# Mutating a nanobody against a metal-dependent transcriptional regulator

The target is a metal-dependent transcriptional regulator from Eubacteriales.

Target sequence: MKTNESAENYLETILILSKRNPVVRSVDIAAELGFKKSSVSVAMKHLREAEHITVTKEGFIYLTDSGRAIAEMIYERHEFLTSWLVSMGVDKEIASEDACRIEHVISKESFEAIKKNNQNS

Starting nanobody, numbered sequentially along its chain: QVQLVESGGGLAKPGGSLRLSCVATGTISNAIFLGWYRQAPGKDRELVAEIIRYMSPKYADSVKGRFTISRDDAKNAVYLQMSDLKSEDTAVYYCNIDKFPRRGFLRKLKSYWGQGTRVTVSS

Modelled complex:
Amino acid sequence: MKTNESAENYLETILILSKRNPVVRSVDIAAELGFKKSSVSVAMKHLREAEHITVTKEGFIYLTDSGRAIAEMIYERHEFLTSWLVSMGVDKEIASEDACRIEHVISKESFEAIKKNNQNS
Amino acid sequence: QVQLVESGGGLAKPGGSLRLSCVATGTISNAIFLGWYRQAPGKDRELVAEIIRYMSPKYADSVKGRFTISRDDAKNAVYLQMSDLKSEDTAVYYCNIDKFPRRGFLRKLKSYWGQGTRVTVSS
């Protein structure tokens, strides 16, 4: 079952924040993304219902195994696609923007093929 | 915040060698692009060498075979080994790290630069 693009972006954001902060709360996500707290709250409810996150009584957000798998997949795609496009001569800002678009829609098969072809150079 | 401090510049004769160092206040292990740029008087800043994560390093044509970029993540450092120096290499050399912090669901380029270290090559 495919996760929607919005959910993927939230999961990646939780992963990134967890590398910097000992705990992650909805307010941290809202601040990071520049979104309204109400929008983030709705998104967190959906992610919890989908079992991609857990939320403690204190409001601490943790990735489940499935949520972490999605977040790590998107994180890797962004970094690789950005680097790959820049290595081919694309401007860094444009490469990052295009990587953000591609990372959610590309199939696993196609992404792995691009990585494999890059290794043959 | 990341602060970068370059060192190792100075005066050299043609054919000589210098090693530039750049030390960061934070970890560089997660950086995608780390590089050295230079700016000669009256000219635009130009790329000298760049480490690109997942890819081969990139070098300006004018320095290929003479300069080598490297990184040491344990020391949060980036190095530029310069050999067979030429008068054309005279410039201020700047260390650069590029990151892509989130802005909404997008990532936006944030460049970090050091203050520069001067390299002068004269006969």

All structures and outcomes here are computed rather than measured, with each mutation judged by comparing predicted interfaces.

## 1. Y54D

What does Y54D do in the nanobody's CDR2?

Prediction: This mutant is expected to be a far weaker binder, so the starting nanobody remains the working design. Y54 lies against target E79 and F80, hydrogen-bonds to E79, and makes a backbone hydrogen bond to target N118. The mutant cannot be placed reliably, leaving its contacts unknown, but a short, acidic side chain probably suits neither E79 nor F80.

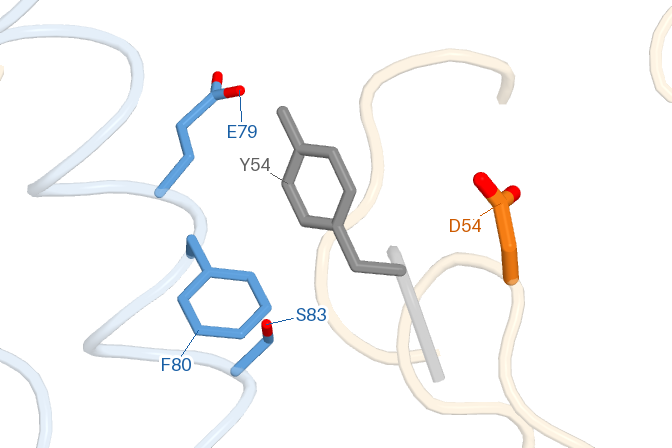
Y54D beside target E79, F80 and S83, with the old side chain gray, the new one orange and target residues blue. Throughout, dashed lines are the polar contacts of just the one model drawn; the text follows the consensus of the predictions, so the two can differ.

## 2. P101A

How does P101A in CDR3 fare?

Prediction: A stronger binder is expected, and P101A joins the working design. Neither residue touches the target consistently. Neighboring F100, however, trades target K92 and S96 for H78, while binder F33 gains target S83 and binder I52 gains target S87. Removing proline's backbone constraint may let the loop settle more favorably.

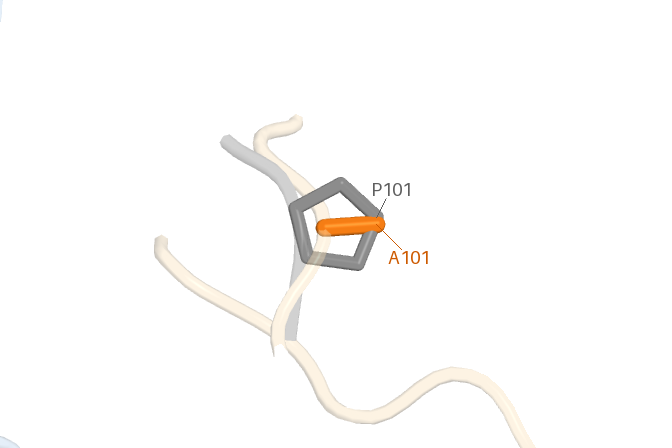
P101A, with no target residue near enough to draw.

## 3. S56P

Does S56P in CDR2 make a difference?

Prediction: Binding is expected to stay about the same, and S56 is kept. Neither serine nor proline has a lasting target contact here, which may explain the tolerance.

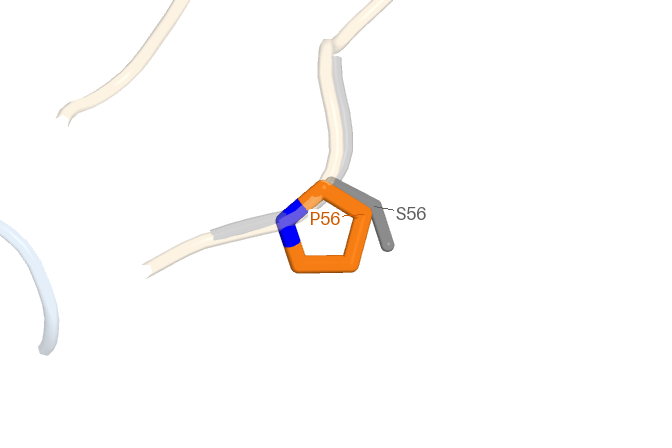
S56P, with no target residue in range.

## 4. N30D

What follows from N30D in CDR1?

Prediction: The mutant is expected to be a comparable binder and is not adopted. Position 30 does not engage the target steadily in either form, so the added charge probably matters little.

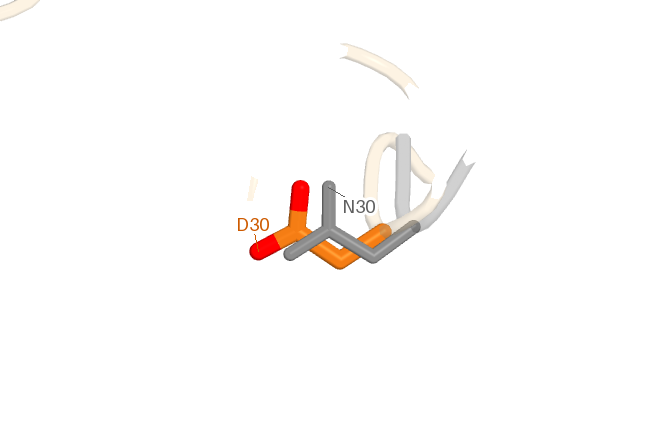
N30D, with no target residue close enough to show.

## 5. Y54D

What does Y54D do with P101A in place?

Prediction: Again, a much weaker binder is expected, and Y54 stays. Aspartate keeps neither tyrosine's hydrogen bond to target E79 nor its packing against E79 and F80. The salt bridge from binder E50 to target K92 also disappears, suggesting that the ring helps position the wider interface.

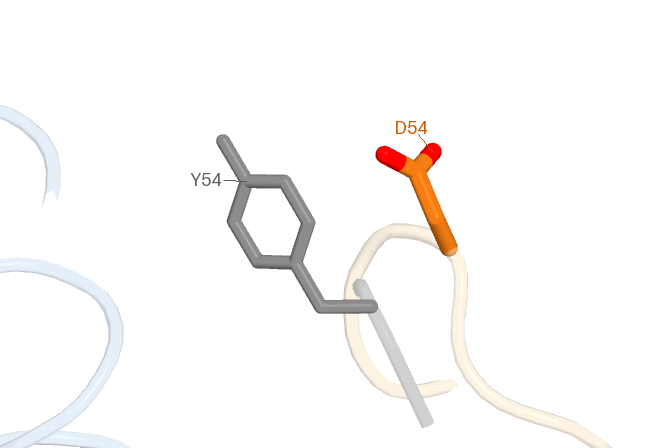
Y54D, with the old binder overlaid on the new pose and no target residue near enough to draw.

## 6. F105Y

How does the design respond to F105Y in CDR3?

Prediction: It is expected to become a weaker binder, so F105 remains. Phenylalanine nestles among target S6, N9, Y10, L33 and F35. Tyrosine hydrogen-bonds to S6 and keeps N9 and F35, but loses Y10 and L33. The new bond apparently does not repay the lost packing.

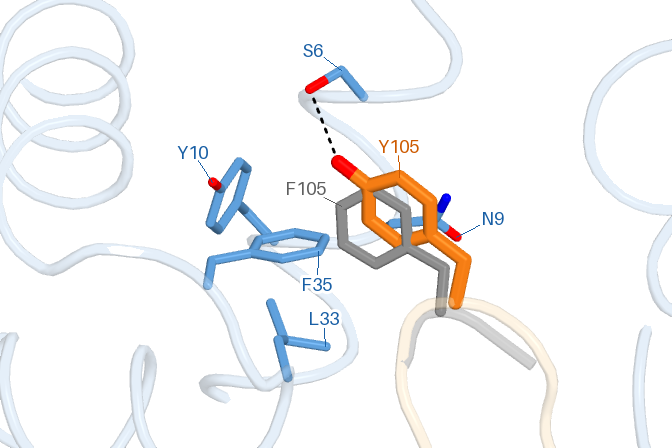
F105Y among target S6, N9, Y10, L33 and F35.

## 7. G104V

What happens when G104V adds a side chain in CDR3?

Prediction: Weaker binding is expected, and the mutation is dropped. Glycine only grazes target L33 and F35, whereas valine makes a backbone hydrogen bond to target E32. Binder R102 loses its salt bridge to target E12, and binder F105 leaves target S6 and N9, so the branched residue may distort the loop.

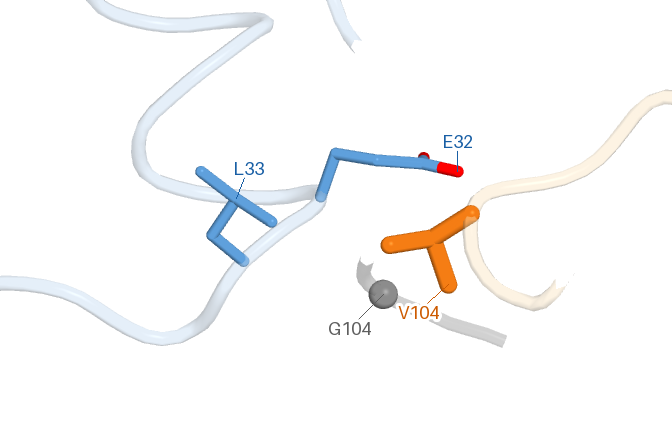
G104V near target E32 and L33, with the old binder overlaid on the new pose.

## 8. F100M

What is the effect of F100M in CDR3?

Prediction: This is expected to be a weaker binder than the working design, which keeps F100. The ring rests on target H78, E79 and T82, and methionine misses E79. Binder R107 also loses its backbone hydrogen bond to H78. A flexible chain may support the loop less well than a flat ring.

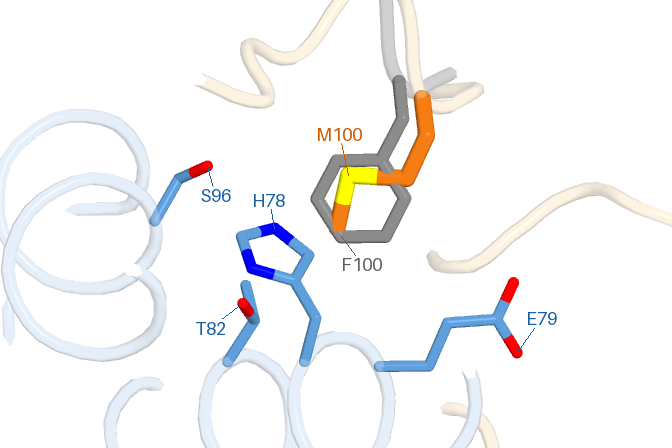
F100M with target H78, E79, T82 and S96.

## 9. I32T

How does I32T in CDR1 compare?

Prediction: Threonine is expected to give a weaker binder and is set aside. Isoleucine presses against target E79, while the smaller, polar threonine just skims E79 and S83. Binder Y54 also loses its hydrogen bond to E79, hinting that I32 supports that pairing.

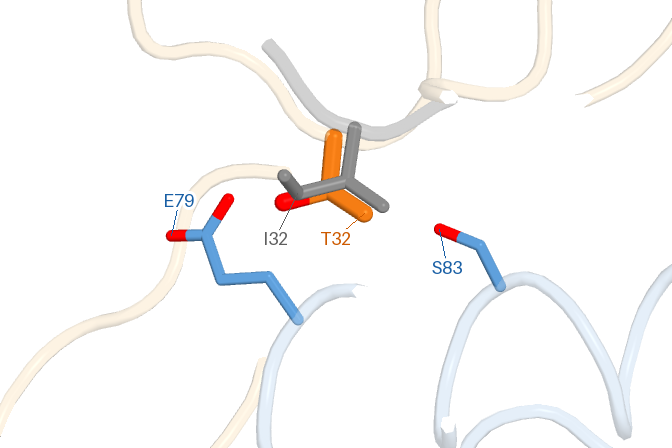
I32T beside target E79 and S83.

## 10. L109F

What comes of L109F in CDR3?

Prediction: The expected result is a weaker binder, so L109 stays. Phenylalanine retains leucine's contacts with target K92 and S96 and adds E93. However, binder F33 loses target T82 and S83, so the extra bulk may disturb packing elsewhere.

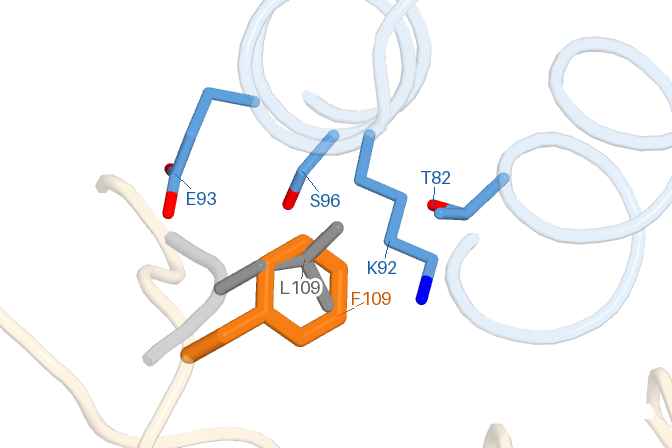
L109F with target T82, K92, E93 and S96.

## 11. F100H

How does a different ring, F100H, fare in CDR3?

Prediction: This mutant is expected to bind more weakly and is not kept. Of phenylalanine's target partners H78, E79 and T82, histidine retains only E79. Its smaller, more polar ring seems to cover this stretch of helix poorly.

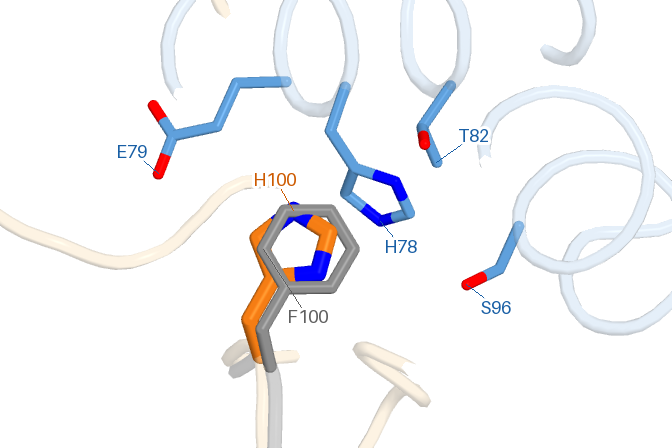
F100H near target H78, E79, T82 and S96.

## 12. M55F

What does M55F change in CDR2?

Prediction: An about equally strong binder is expected, and M55 remains. Both side chains contact target F80, S83, W84, S87 and N118. This partly aromatic patch appears to accept either large hydrophobic residue.

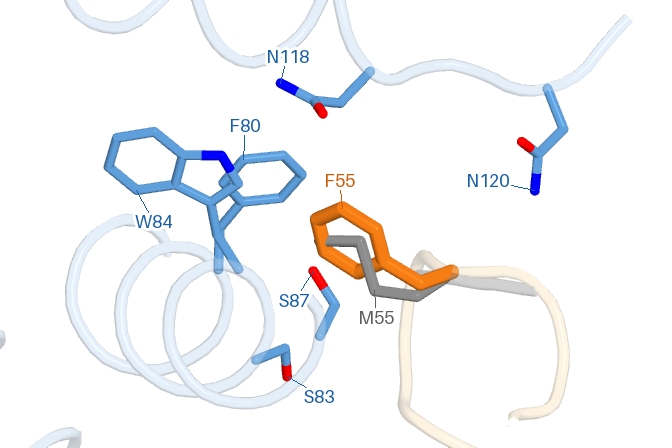
M55F among target F80, S83, W84, S87, N118 and N120.

## 13. I32F

Where does I32F in CDR1 lead?

Prediction: The mutant is expected to be a far weaker binder and is discarded. Phenylalanine sits on target T82 and S83 in place of isoleucine's partner, E79. Binder F33 loses T82, and binder E50 loses its salt bridge to target K92. The larger ring may crowd its neighbors and shift the nanobody.

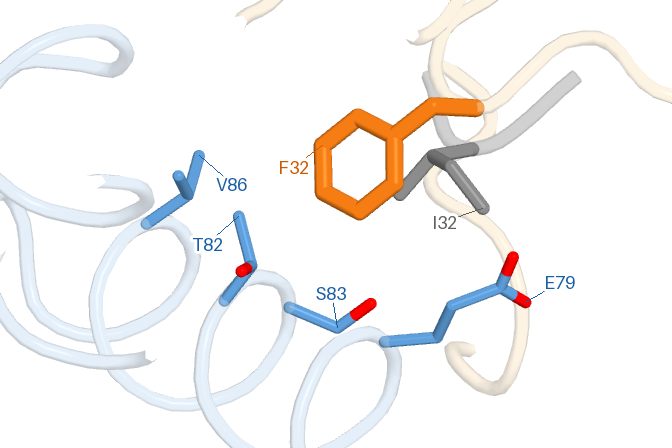
I32F with target E79, T82, S83 and V86.

## 14. G104Y

What if CDR3 carries G104Y?

Prediction: A weaker binder is expected, so G104 stays. Tyrosine leans on target G34 and F35, where glycine merely brushed L33 and F35. Farther along the loop, binder L106, R107 and K108 lose target C100, I16 and E97, respectively. Together with G104V, this suggests that the loop benefits from glycine's small size or flexibility.

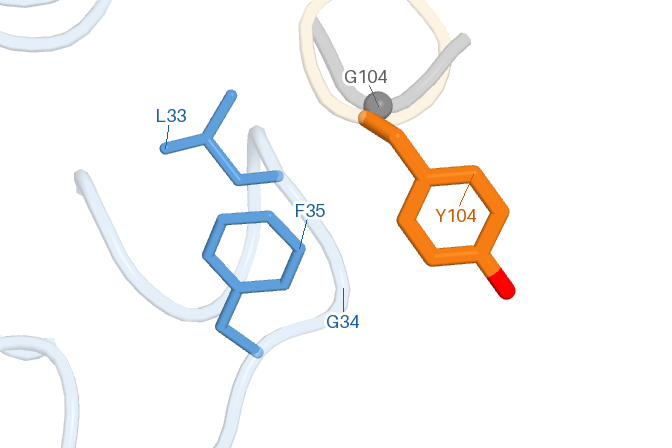
G104Y beside target L33, G34 and F35.

## 15. L106M

Does L106M in CDR3 alter the outcome?

Prediction: Expected binding is essentially unchanged, and the working design keeps L106. Methionine preserves leucine's contact with target C100 and also reaches E97, with no evident benefit.

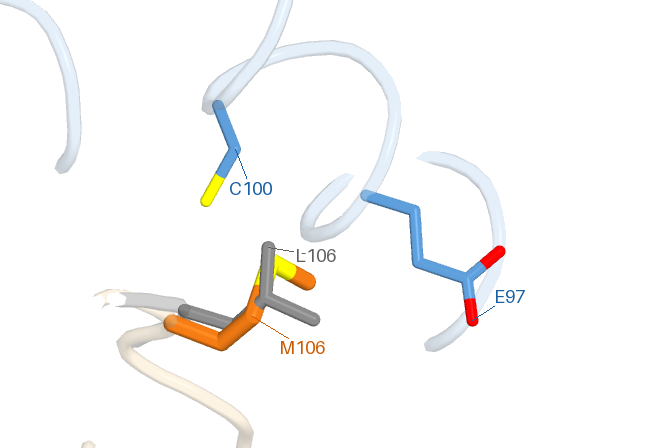
L106M near target E97 and C100.

## 16. F100Y

What does the added hydroxyl of F100Y do in CDR3?

Prediction: It is expected to make a weaker binder, and F100 is retained. Tyrosine still lies against target H78 and E79, but a hydrogen bond replaces the packing on T82. Binder R107 loses its backbone hydrogen bond to H78. The methionine, histidine and tyrosine results together suggest a preference for a nonpolar ring.

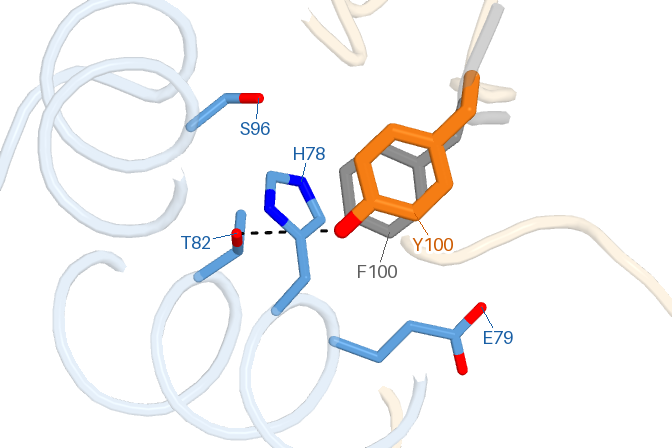
F100Y beside target H78, E79, T82 and S96.

## 17. R107P

How does R107P in CDR3 play out?

Prediction: The mutant is expected to be a similar binder and is not carried forward. Arginine forms a salt bridge with target E12, touches I16, Y75 and H78, and makes backbone hydrogen bonds to H78 and S96. Proline instead meets target E97 and C100. Binder R103 takes over E12 and I16, which may compensate.

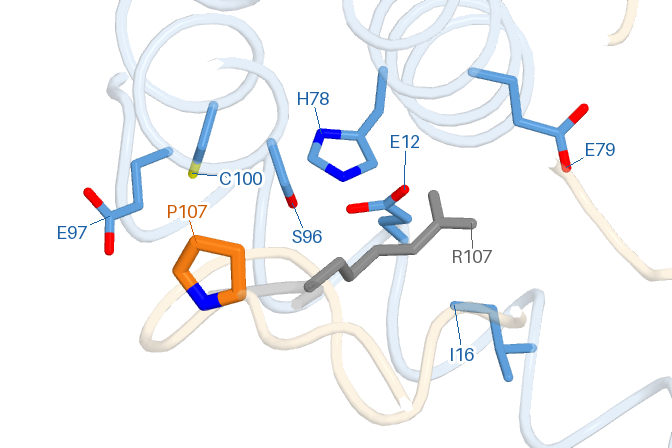
R107P with target E12, I16, H78, E79, S96, E97 and C100.

## 18. R102G

What results from R102G in CDR3?

Prediction: This mutant is expected to be a stronger binder and becomes the working design. Arginine's salt bridge to target E12 and packing on E32 and L33 give way to faint contact with R20 and E32. Binder R103, G104 and F105 gain hydrogen bonds involving backbone atoms with target L33, E32 and T13, respectively, although F105 loses target S6 and Y10. Glycine may free the loop to adopt this arrangement.

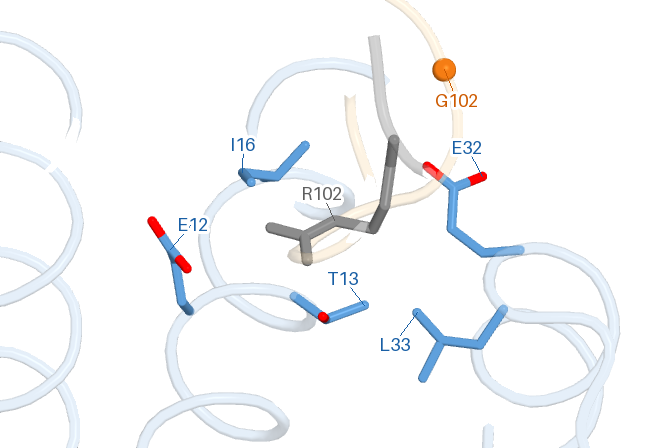
R102G near target E12, T13, I16, E32 and L33.

## What does this target want from a binder?

The best design carries P101A and R102G and is expected to be a far stronger binder than the starting nanobody, with a confidently predicted interface.

Final sequence: QVQLVESGGGLAKPGGSLRLSCVATGTISNAIFLGWYRQAPGKDRELVAEIIRYMSPKYADSVKGRFTISRDDAKNAVYLQMSDLKSEDTAVYYCNIDKFAGRGFLRKLKSYWGQGTRVTVSS

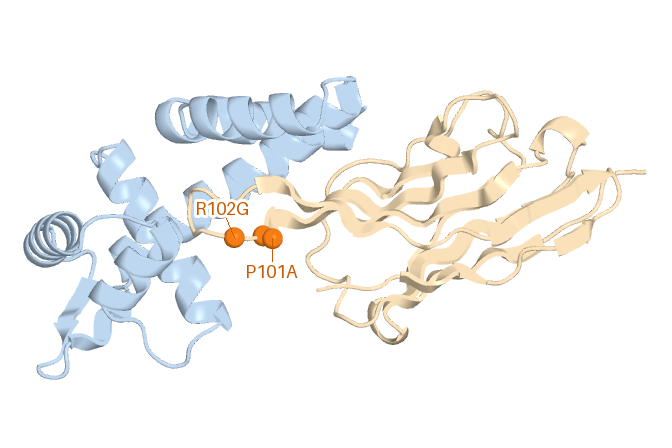
The final complex, with the target pale blue, the binder pale orange and the P101A and R102G positions as orange spheres.

The predictions favor hydrophobic and aromatic packing along the target's helical surface from H78 to S87. On the binder, that means a medium-sized aliphatic I32, a hydrogen-bonding Y54, methionine or phenylalanine at 55, and a nonpolar ring at F100, with leucine preferred to phenylalanine at 109. Binder F33 and I52 add packing, while salt bridges link binder R53 to target E79 and binder E50 and D98 to target K92, though none of these binder positions was mutated.

In CDR3, the predictions favor small residues at 101 and 102 and glycine at 104. Binder F105 then rests on target N9, L33 and F35, and binder R107 supplies a positive charge for target E12.

They disfavor aspartate at binder position 54, threonine or phenylalanine at 32, added bulk at 104 or 109, and more polar rings at 100 or 105. A new local contact is worth pursuing only if the rest of the interface holds up.